The site considered here on sulfiredoxin from Protostomia poses a problem of mixed chemistry. Aromatic and aliphatic side chains lie among acidic and basic ones, beside a loop with exposed backbone, so a binder has to cover nonpolar surface while accommodating the polar groups around it. The binder is a 116-residue nanobody, and each variant is compared with the baseline, the best design up to that point. All structures and effects on binding described here are computed predictions, not laboratory measurements.

Target sequence: MSSSHTNNACSSSQSQSIHSASIDEIHNIPMKDINRPLPSVLDENKVQSLIETIQTMESDRIPPIDVLWYEAPNSGNNYFFAMGGCHRWEAHKRLNSDTIRAKLVRTTLNDLKIYFGSSLPNLK

Starting nanobody sequence: QLQLVESGGGLVQAGGSMRLSCAASGTILLYKMGWHRQAPGKQRELVAKILAERTDYDDSVKGRFTISRDNTKNTVYLQMNSLKVEDTAVYYCAAEDLFDPSDTYWGQGTQVTVSS

Numbering is sequential along each chain and follows no antibody scheme. In the starting model, binder L29 and L30 of CDR1 and L51 and A52 of CDR2 gather around target W69. Binder R54 reaches the target loop containing P73, while L98 and F99 of CDR3 lie against target F80.

## Trial 1: position 52

The substitution is A to R at position 52, where the binder's alanine rests against target W69. The variant scores below the baseline. No reliable binding arrangement emerges, so the reason can only be inferred: a long, charged side chain may not fit where a methyl group sits.

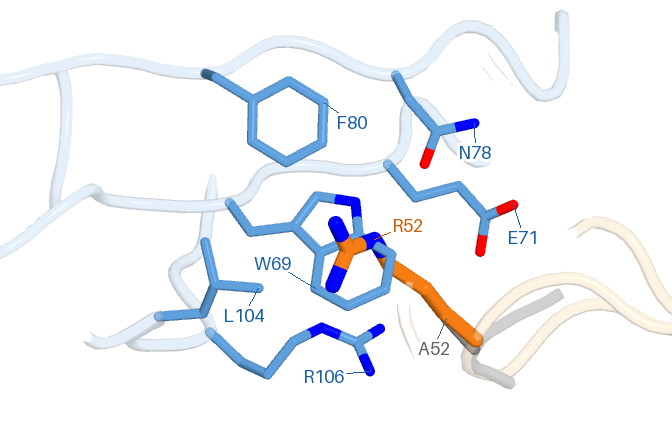
A to R at position 52, overlaid on the baseline pose, with the old side chain gray, the new one orange and target W69, E71, N78, F80, L104 and R106 blue. Each close-up shows one of several predicted models, with close polar atoms joined by dashes; some don't hold up in repeat predictions, and the text doesn't count them.

## Trial 2: positions 54 and 99

This trial combines R to K at position 54 with F to V at position 99. Binder R54 contacts target E71 and G76 and hydrogen-bonds to the backbone of P73, while binder F99 covers target I29, P30, D33 and F80. The predicted effect is negative, and the nanobody's placement becomes uncertain. Lysine lacks the guanidinium group and valine lacks the ring, so either loss could be responsible.

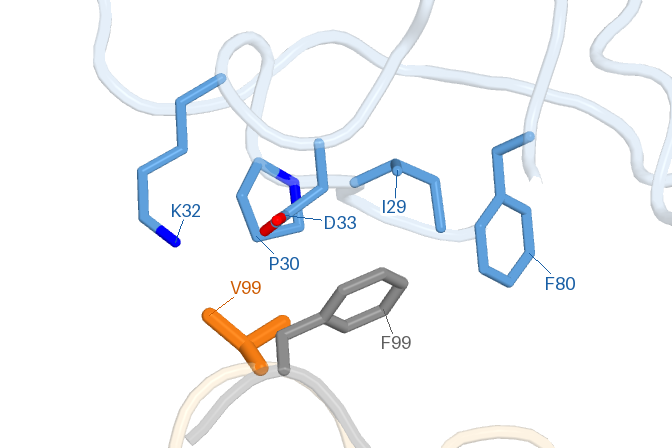
F to V at position 99, overlaid on the baseline pose, with target I29, P30, K32, D33 and F80.

## Trial 3: position 54

R to S at position 54 replaces the arginine that reaches target E71, P73 and G76. This variant scores below the baseline. Its contacts cannot be assigned with confidence, but serine is uncharged and probably too short to reach the loop backbone.

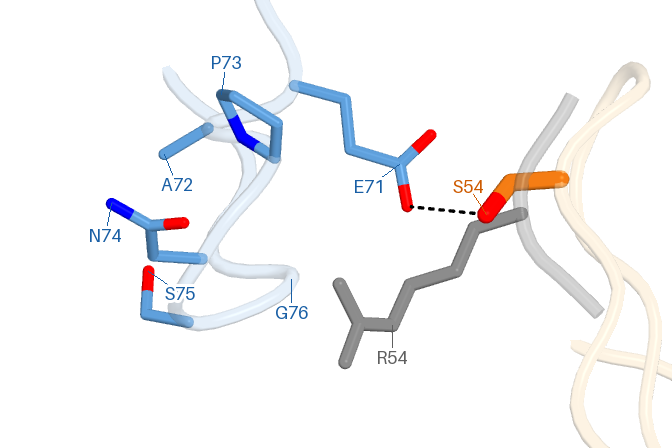
R to S at position 54, beside target residues E71 through G76.

## Trial 4: position 52

A to W at position 52 exchanges the methyl group touching target W69 for an indole. The predicted effect is negative. The model settles on no dependable complex. Since arginine and tryptophan differ in chemistry but are both large, limited room is a plausible shared explanation.

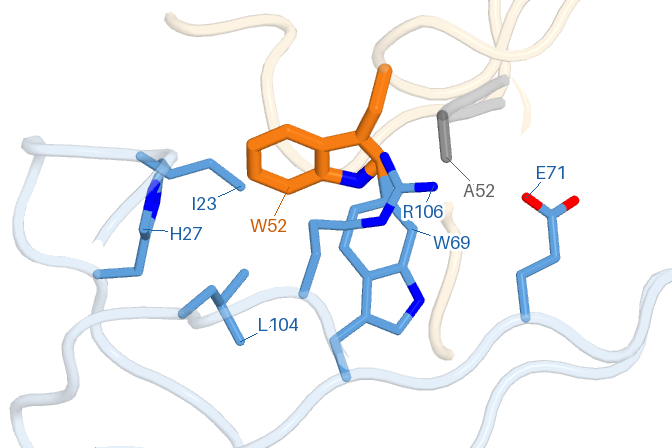
A to W at position 52, with target I23, H27, W69, E71, L104 and R106.

## Trial 5: position 51

Binder L51 also leans on target W69, and this trial makes the substitution L to Y at position 51. The result scores below the baseline, with no well-defined docking geometry. The ring or its hydroxyl may be hard to accommodate, and this trial cannot tell which.

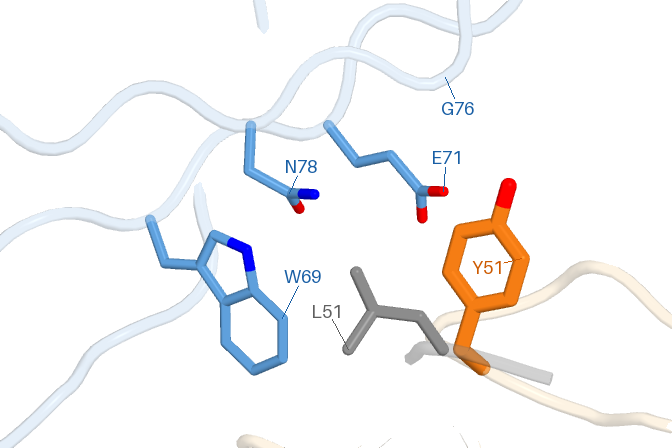
L to Y at position 51, with target W69, E71, G76 and N78.

## Trial 6: position 99

F to I at position 99 alters the side chain lying across target I29, P30, D33 and F80. Here the predicted effect is negative, and the binding mode is unresolved. Isoleucine is still hydrophobic, which suggests that this patch depends on the breadth and flatness of a ring.

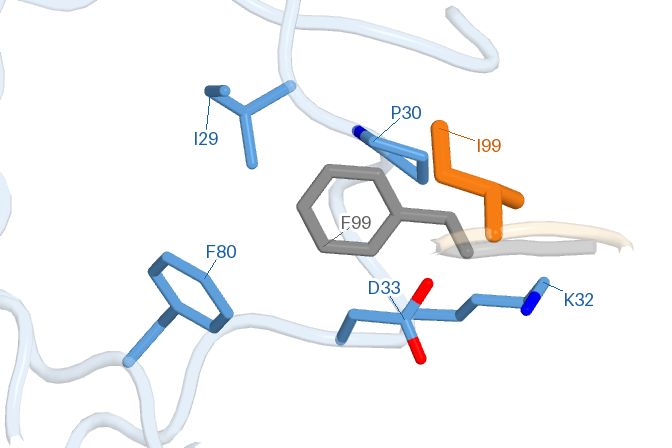
F to I at position 99, overlaid on the baseline pose, with target I29, P30, K32, D33 and F80.

## Trial 7: position 54

R to Y at position 54 puts a phenol in place of the arginine that meets target E71, G76 and the P73 backbone. The variant scores below the baseline, which is still the starting design. No trustworthy pose is obtained. Tyrosine can donate a hydrogen bond, but it probably cannot reproduce the geometry of arginine, and it has no positive charge.

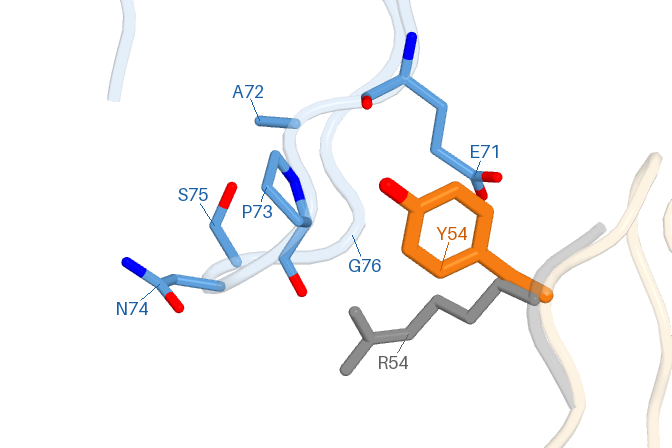
R to Y at position 54, overlaid on the baseline pose, beside target residues E71 through G76.

## Trial 8: position 52

A to N at position 52 introduces an amide where alanine touches only target W69. The predicted effect is positive, and the substitution is carried forward. Binder N52 keeps the W69 contact and also reaches target R106. Asparagine appears compact enough to fit where arginine and tryptophan may not, while extending toward the polar residues beside the target's ring.

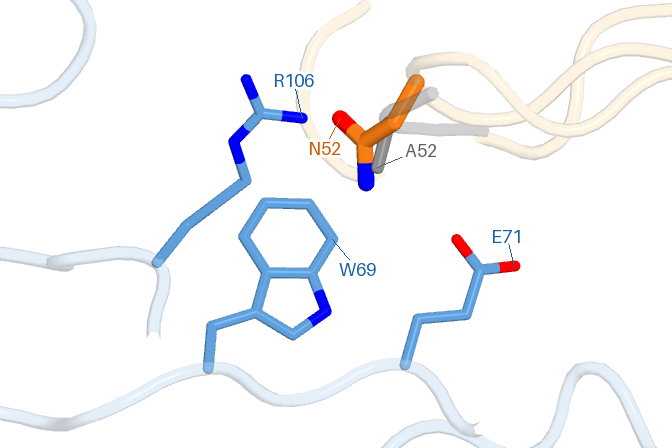
A to N at position 52, with target W69, E71 and R106.

## Trial 9: positions 51 and 103

L to F at position 51 comes together with D to A at position 103. Binder L51 rests on target W69, whereas D103 in CDR3 has no persistent contact with the target. The pair scores above the baseline, and both substitutions are kept.

Binder F51 contacts target N78 as well as W69, and A103 still has no lasting partner on the target. Nearby, binder N52 gains hydrogen bonds to target E71 and R106, and binder R54 gains a salt bridge with E71. The previous baseline's salt bridge from binder E53 to target R106 is lost, as is the contact of binder L98 with target W69. The phenyl ring may seat CDR2 more favorably, although neither substitution can be credited alone. The contrast with tyrosine could reflect its hydroxyl or the different surrounding sequence.

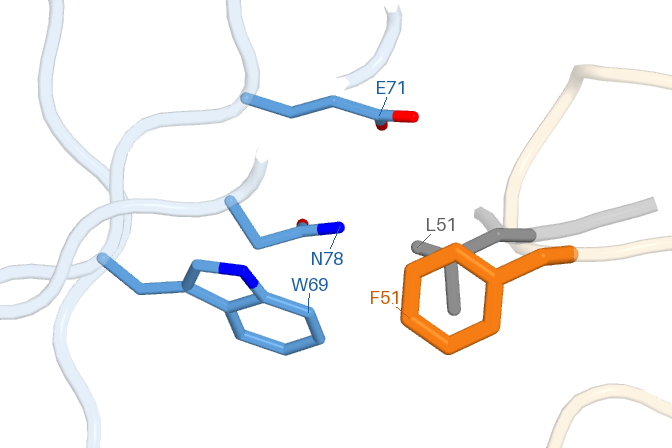
L to F at position 51, with target W69, E71 and N78.

## Trial 10: position 52

N to D at position 52 changes the residue that now touches target W69 and hydrogen-bonds to E71 and R106. The predicted effect is strongly negative, and the model no longer places the nanobody reliably. Aspartate has nearly the same shape as asparagine, so chemistry is the likely cause: it removes the amide donor and brings a negative charge next to target E71.

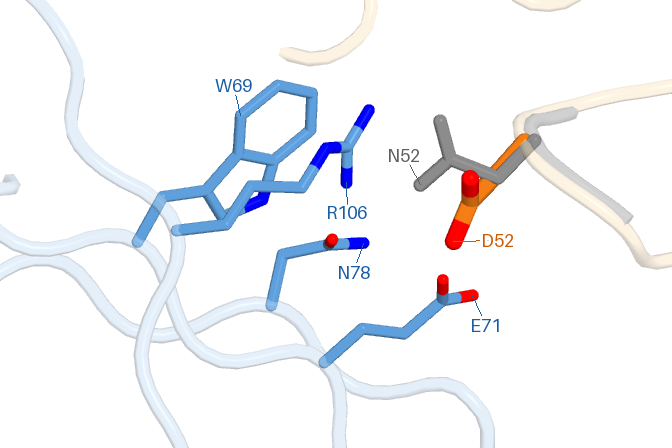
N to D at position 52, overlaid on the baseline pose, with target W69, E71, N78 and R106.

## Trial 11: position 99

F to S at position 99 sets a small polar residue where the ring contacts target I29, P30, D33 and F80. This design scores far below the baseline and yields no credible interface. In line with the isoleucine result, the likely cost is the loss of broad aromatic packing.

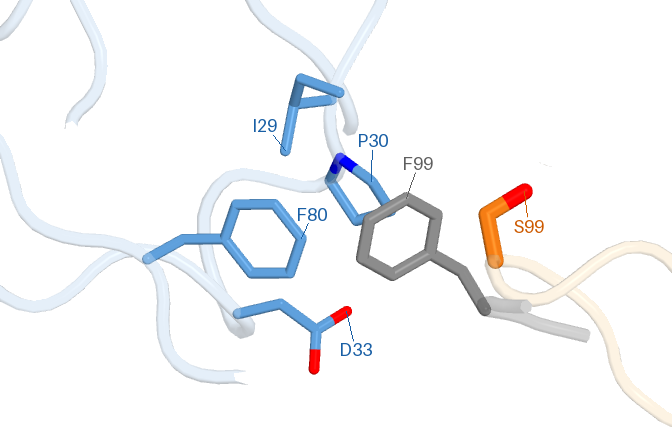
F to S at position 99, overlaid on the baseline pose, with target I29, P30, D33 and F80.

## Trial 12: positions 52 and 54

The substitutions are N to E at position 52 and R to Y at position 54. Binder N52 touches target W69 and bonds to E71 and R106. Binder R54 forms a salt bridge with target E71, hydrogen-bonds to the backbone of A72 and P73, and contacts G76. Together the substitutions have a large negative predicted effect.

The nanobody adopts a different pose. Its E52 lies against target H27 and hydrogen-bonds to it, but sits near the like charge of target E25, while its Y54 rests on target W69 and R106. Repulsion and loss of the original polar network may both contribute, and the two substitutions cannot be separated here.

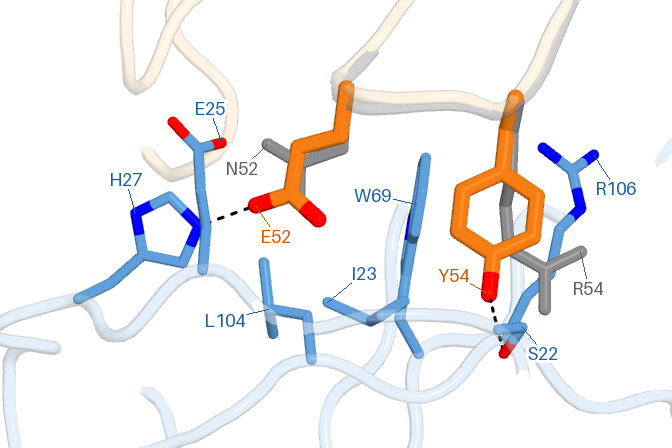
N to E at position 52 and R to Y at position 54, with the baseline binder overlaid on the new pose near target E25, H27, W69 and R106.

## Trial 13: positions 30 and 52

L to H at position 30 is paired with N to I at position 52. Binder L30 nestles against target H27, W69 and L104, and binder N52 links target E71 and R106 beside W69. The variant scores far below the baseline, and its orientation on the target is uncertain. Histidine adds polarity to a largely nonpolar contact, while isoleucine removes side-chain hydrogen bonding. Either could account for the drop.

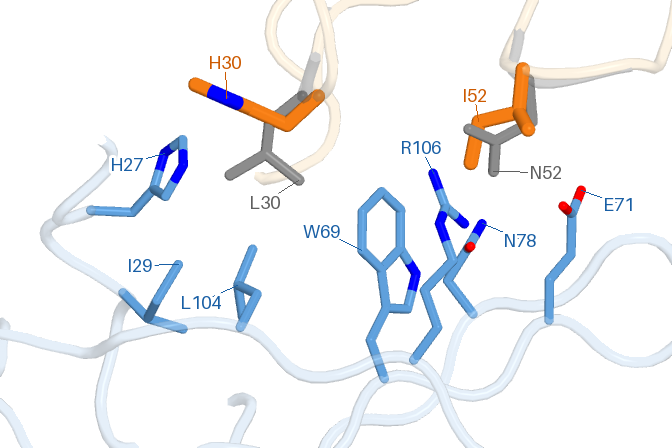
L to H at position 30 and N to I at position 52, overlaid on the baseline pose, with target residues including H27, W69, E71, L104 and R106.

## Trial 14: position 54

R to Y at position 54 is now made alone on the current baseline, where arginine pairs with target E71 and engages A72, P73 and G76. The predicted effect is strongly negative, with no dependable geometry to inspect. Tyrosine is therefore unfavorable with either alanine or asparagine at binder position 52, probably because it cannot serve both the target's carboxylate and its backbone as arginine does.

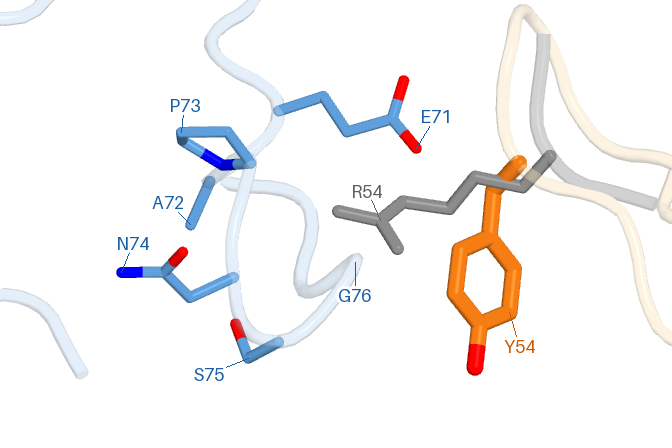
R to Y at position 54, with target E71, A72, P73, N74, S75 and G76.

## Trial 15: position 96

E to Q at position 96 neutralizes a CDR3 residue that makes no sustained contact with the target. The variant scores about level with the baseline and is not carried forward. Glutamine makes no sustained contact either, which suggests that this charge matters little to the interface.

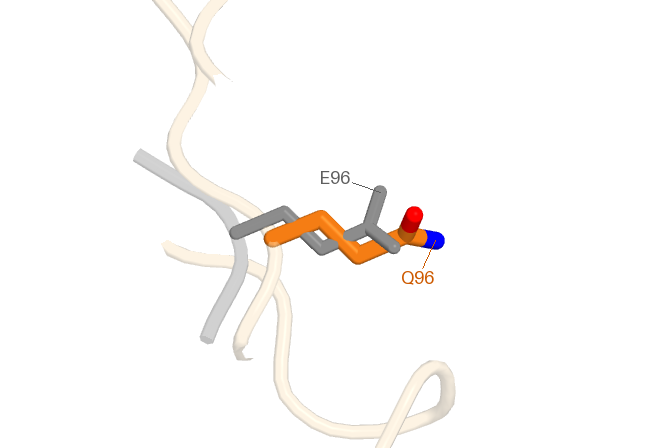
E to Q at position 96, with no target residue near enough to be drawn.

## Trial 16: position 97

D to W at position 97 replaces another acidic CDR3 residue without a regular partner on the target. This variant scores above the baseline and replaces it. Binder W97 only grazes target N28 and P30, and the salt bridge between binder R54 and target E71 is lost. These contacts do not readily explain the gain.

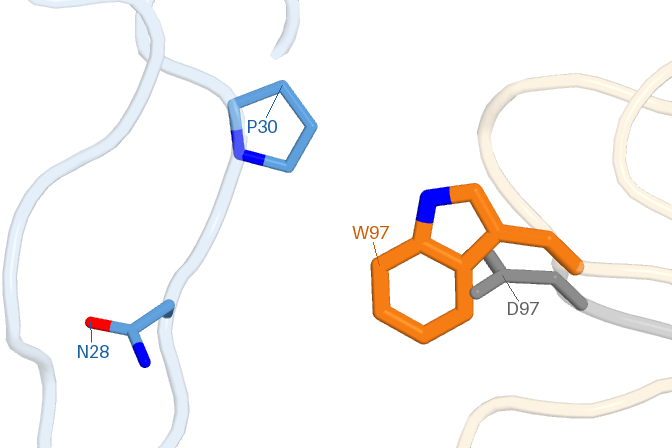
D to W at position 97, with target N28 and P30.

## The resulting design

The best design overall is that of trial 16. It carries L to F at position 51, A to N at position 52, D to W at position 97 and D to A at position 103. It scores far above the starting nanobody, and its interface is predicted with confidence.

Final nanobody sequence: QLQLVESGGGLVQAGGSMRLSCAASGTILLYKMGWHRQAPGKQRELVAKIFNERTDYDDSVKGRFTISRDNTKNTVYLQMNSLKVEDTAVYYCAAEWLFDPSATYWGQGTQVTVSS

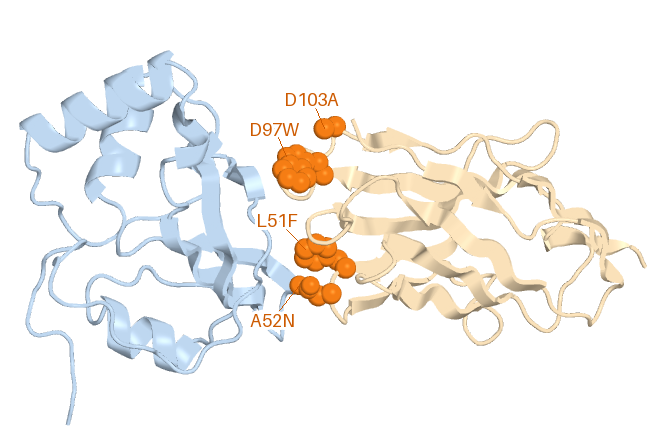
The whole final complex, with the target pale blue, the binder pale orange and the side chains that differ from the start as orange spheres.

## What the predictions favor

The predictions favor nonpolar cover around target W69, supplied by binder L29, L30 and F51, and around target F80, supplied by binder L98 and F99. Phenylalanine is preferred at position 99, where it also spans target I29, P30 and D33. Support for F51 comes only in combination with A103, and the roles of L29 and L98 rest on modelled contacts alone. Tryptophan is favored over aspartate at position 97 for reasons that remain unclear.

At the polar edge, the favored binder has a compact, neutral amide at position 52 that hydrogen-bonds to both target E71 and R106. It also keeps arginine at position 54, lying against target E71 and bonding to the P73 backbone.

The choices to avoid, by these predictions, are bulky or acidic residues at binder position 52, serine or tyrosine at 54, smaller nonaromatic residues at 99, and tyrosine at 51. Histidine at 30, isoleucine at 52 and lysine at 54 are also suspect, although each appears only alongside another substitution.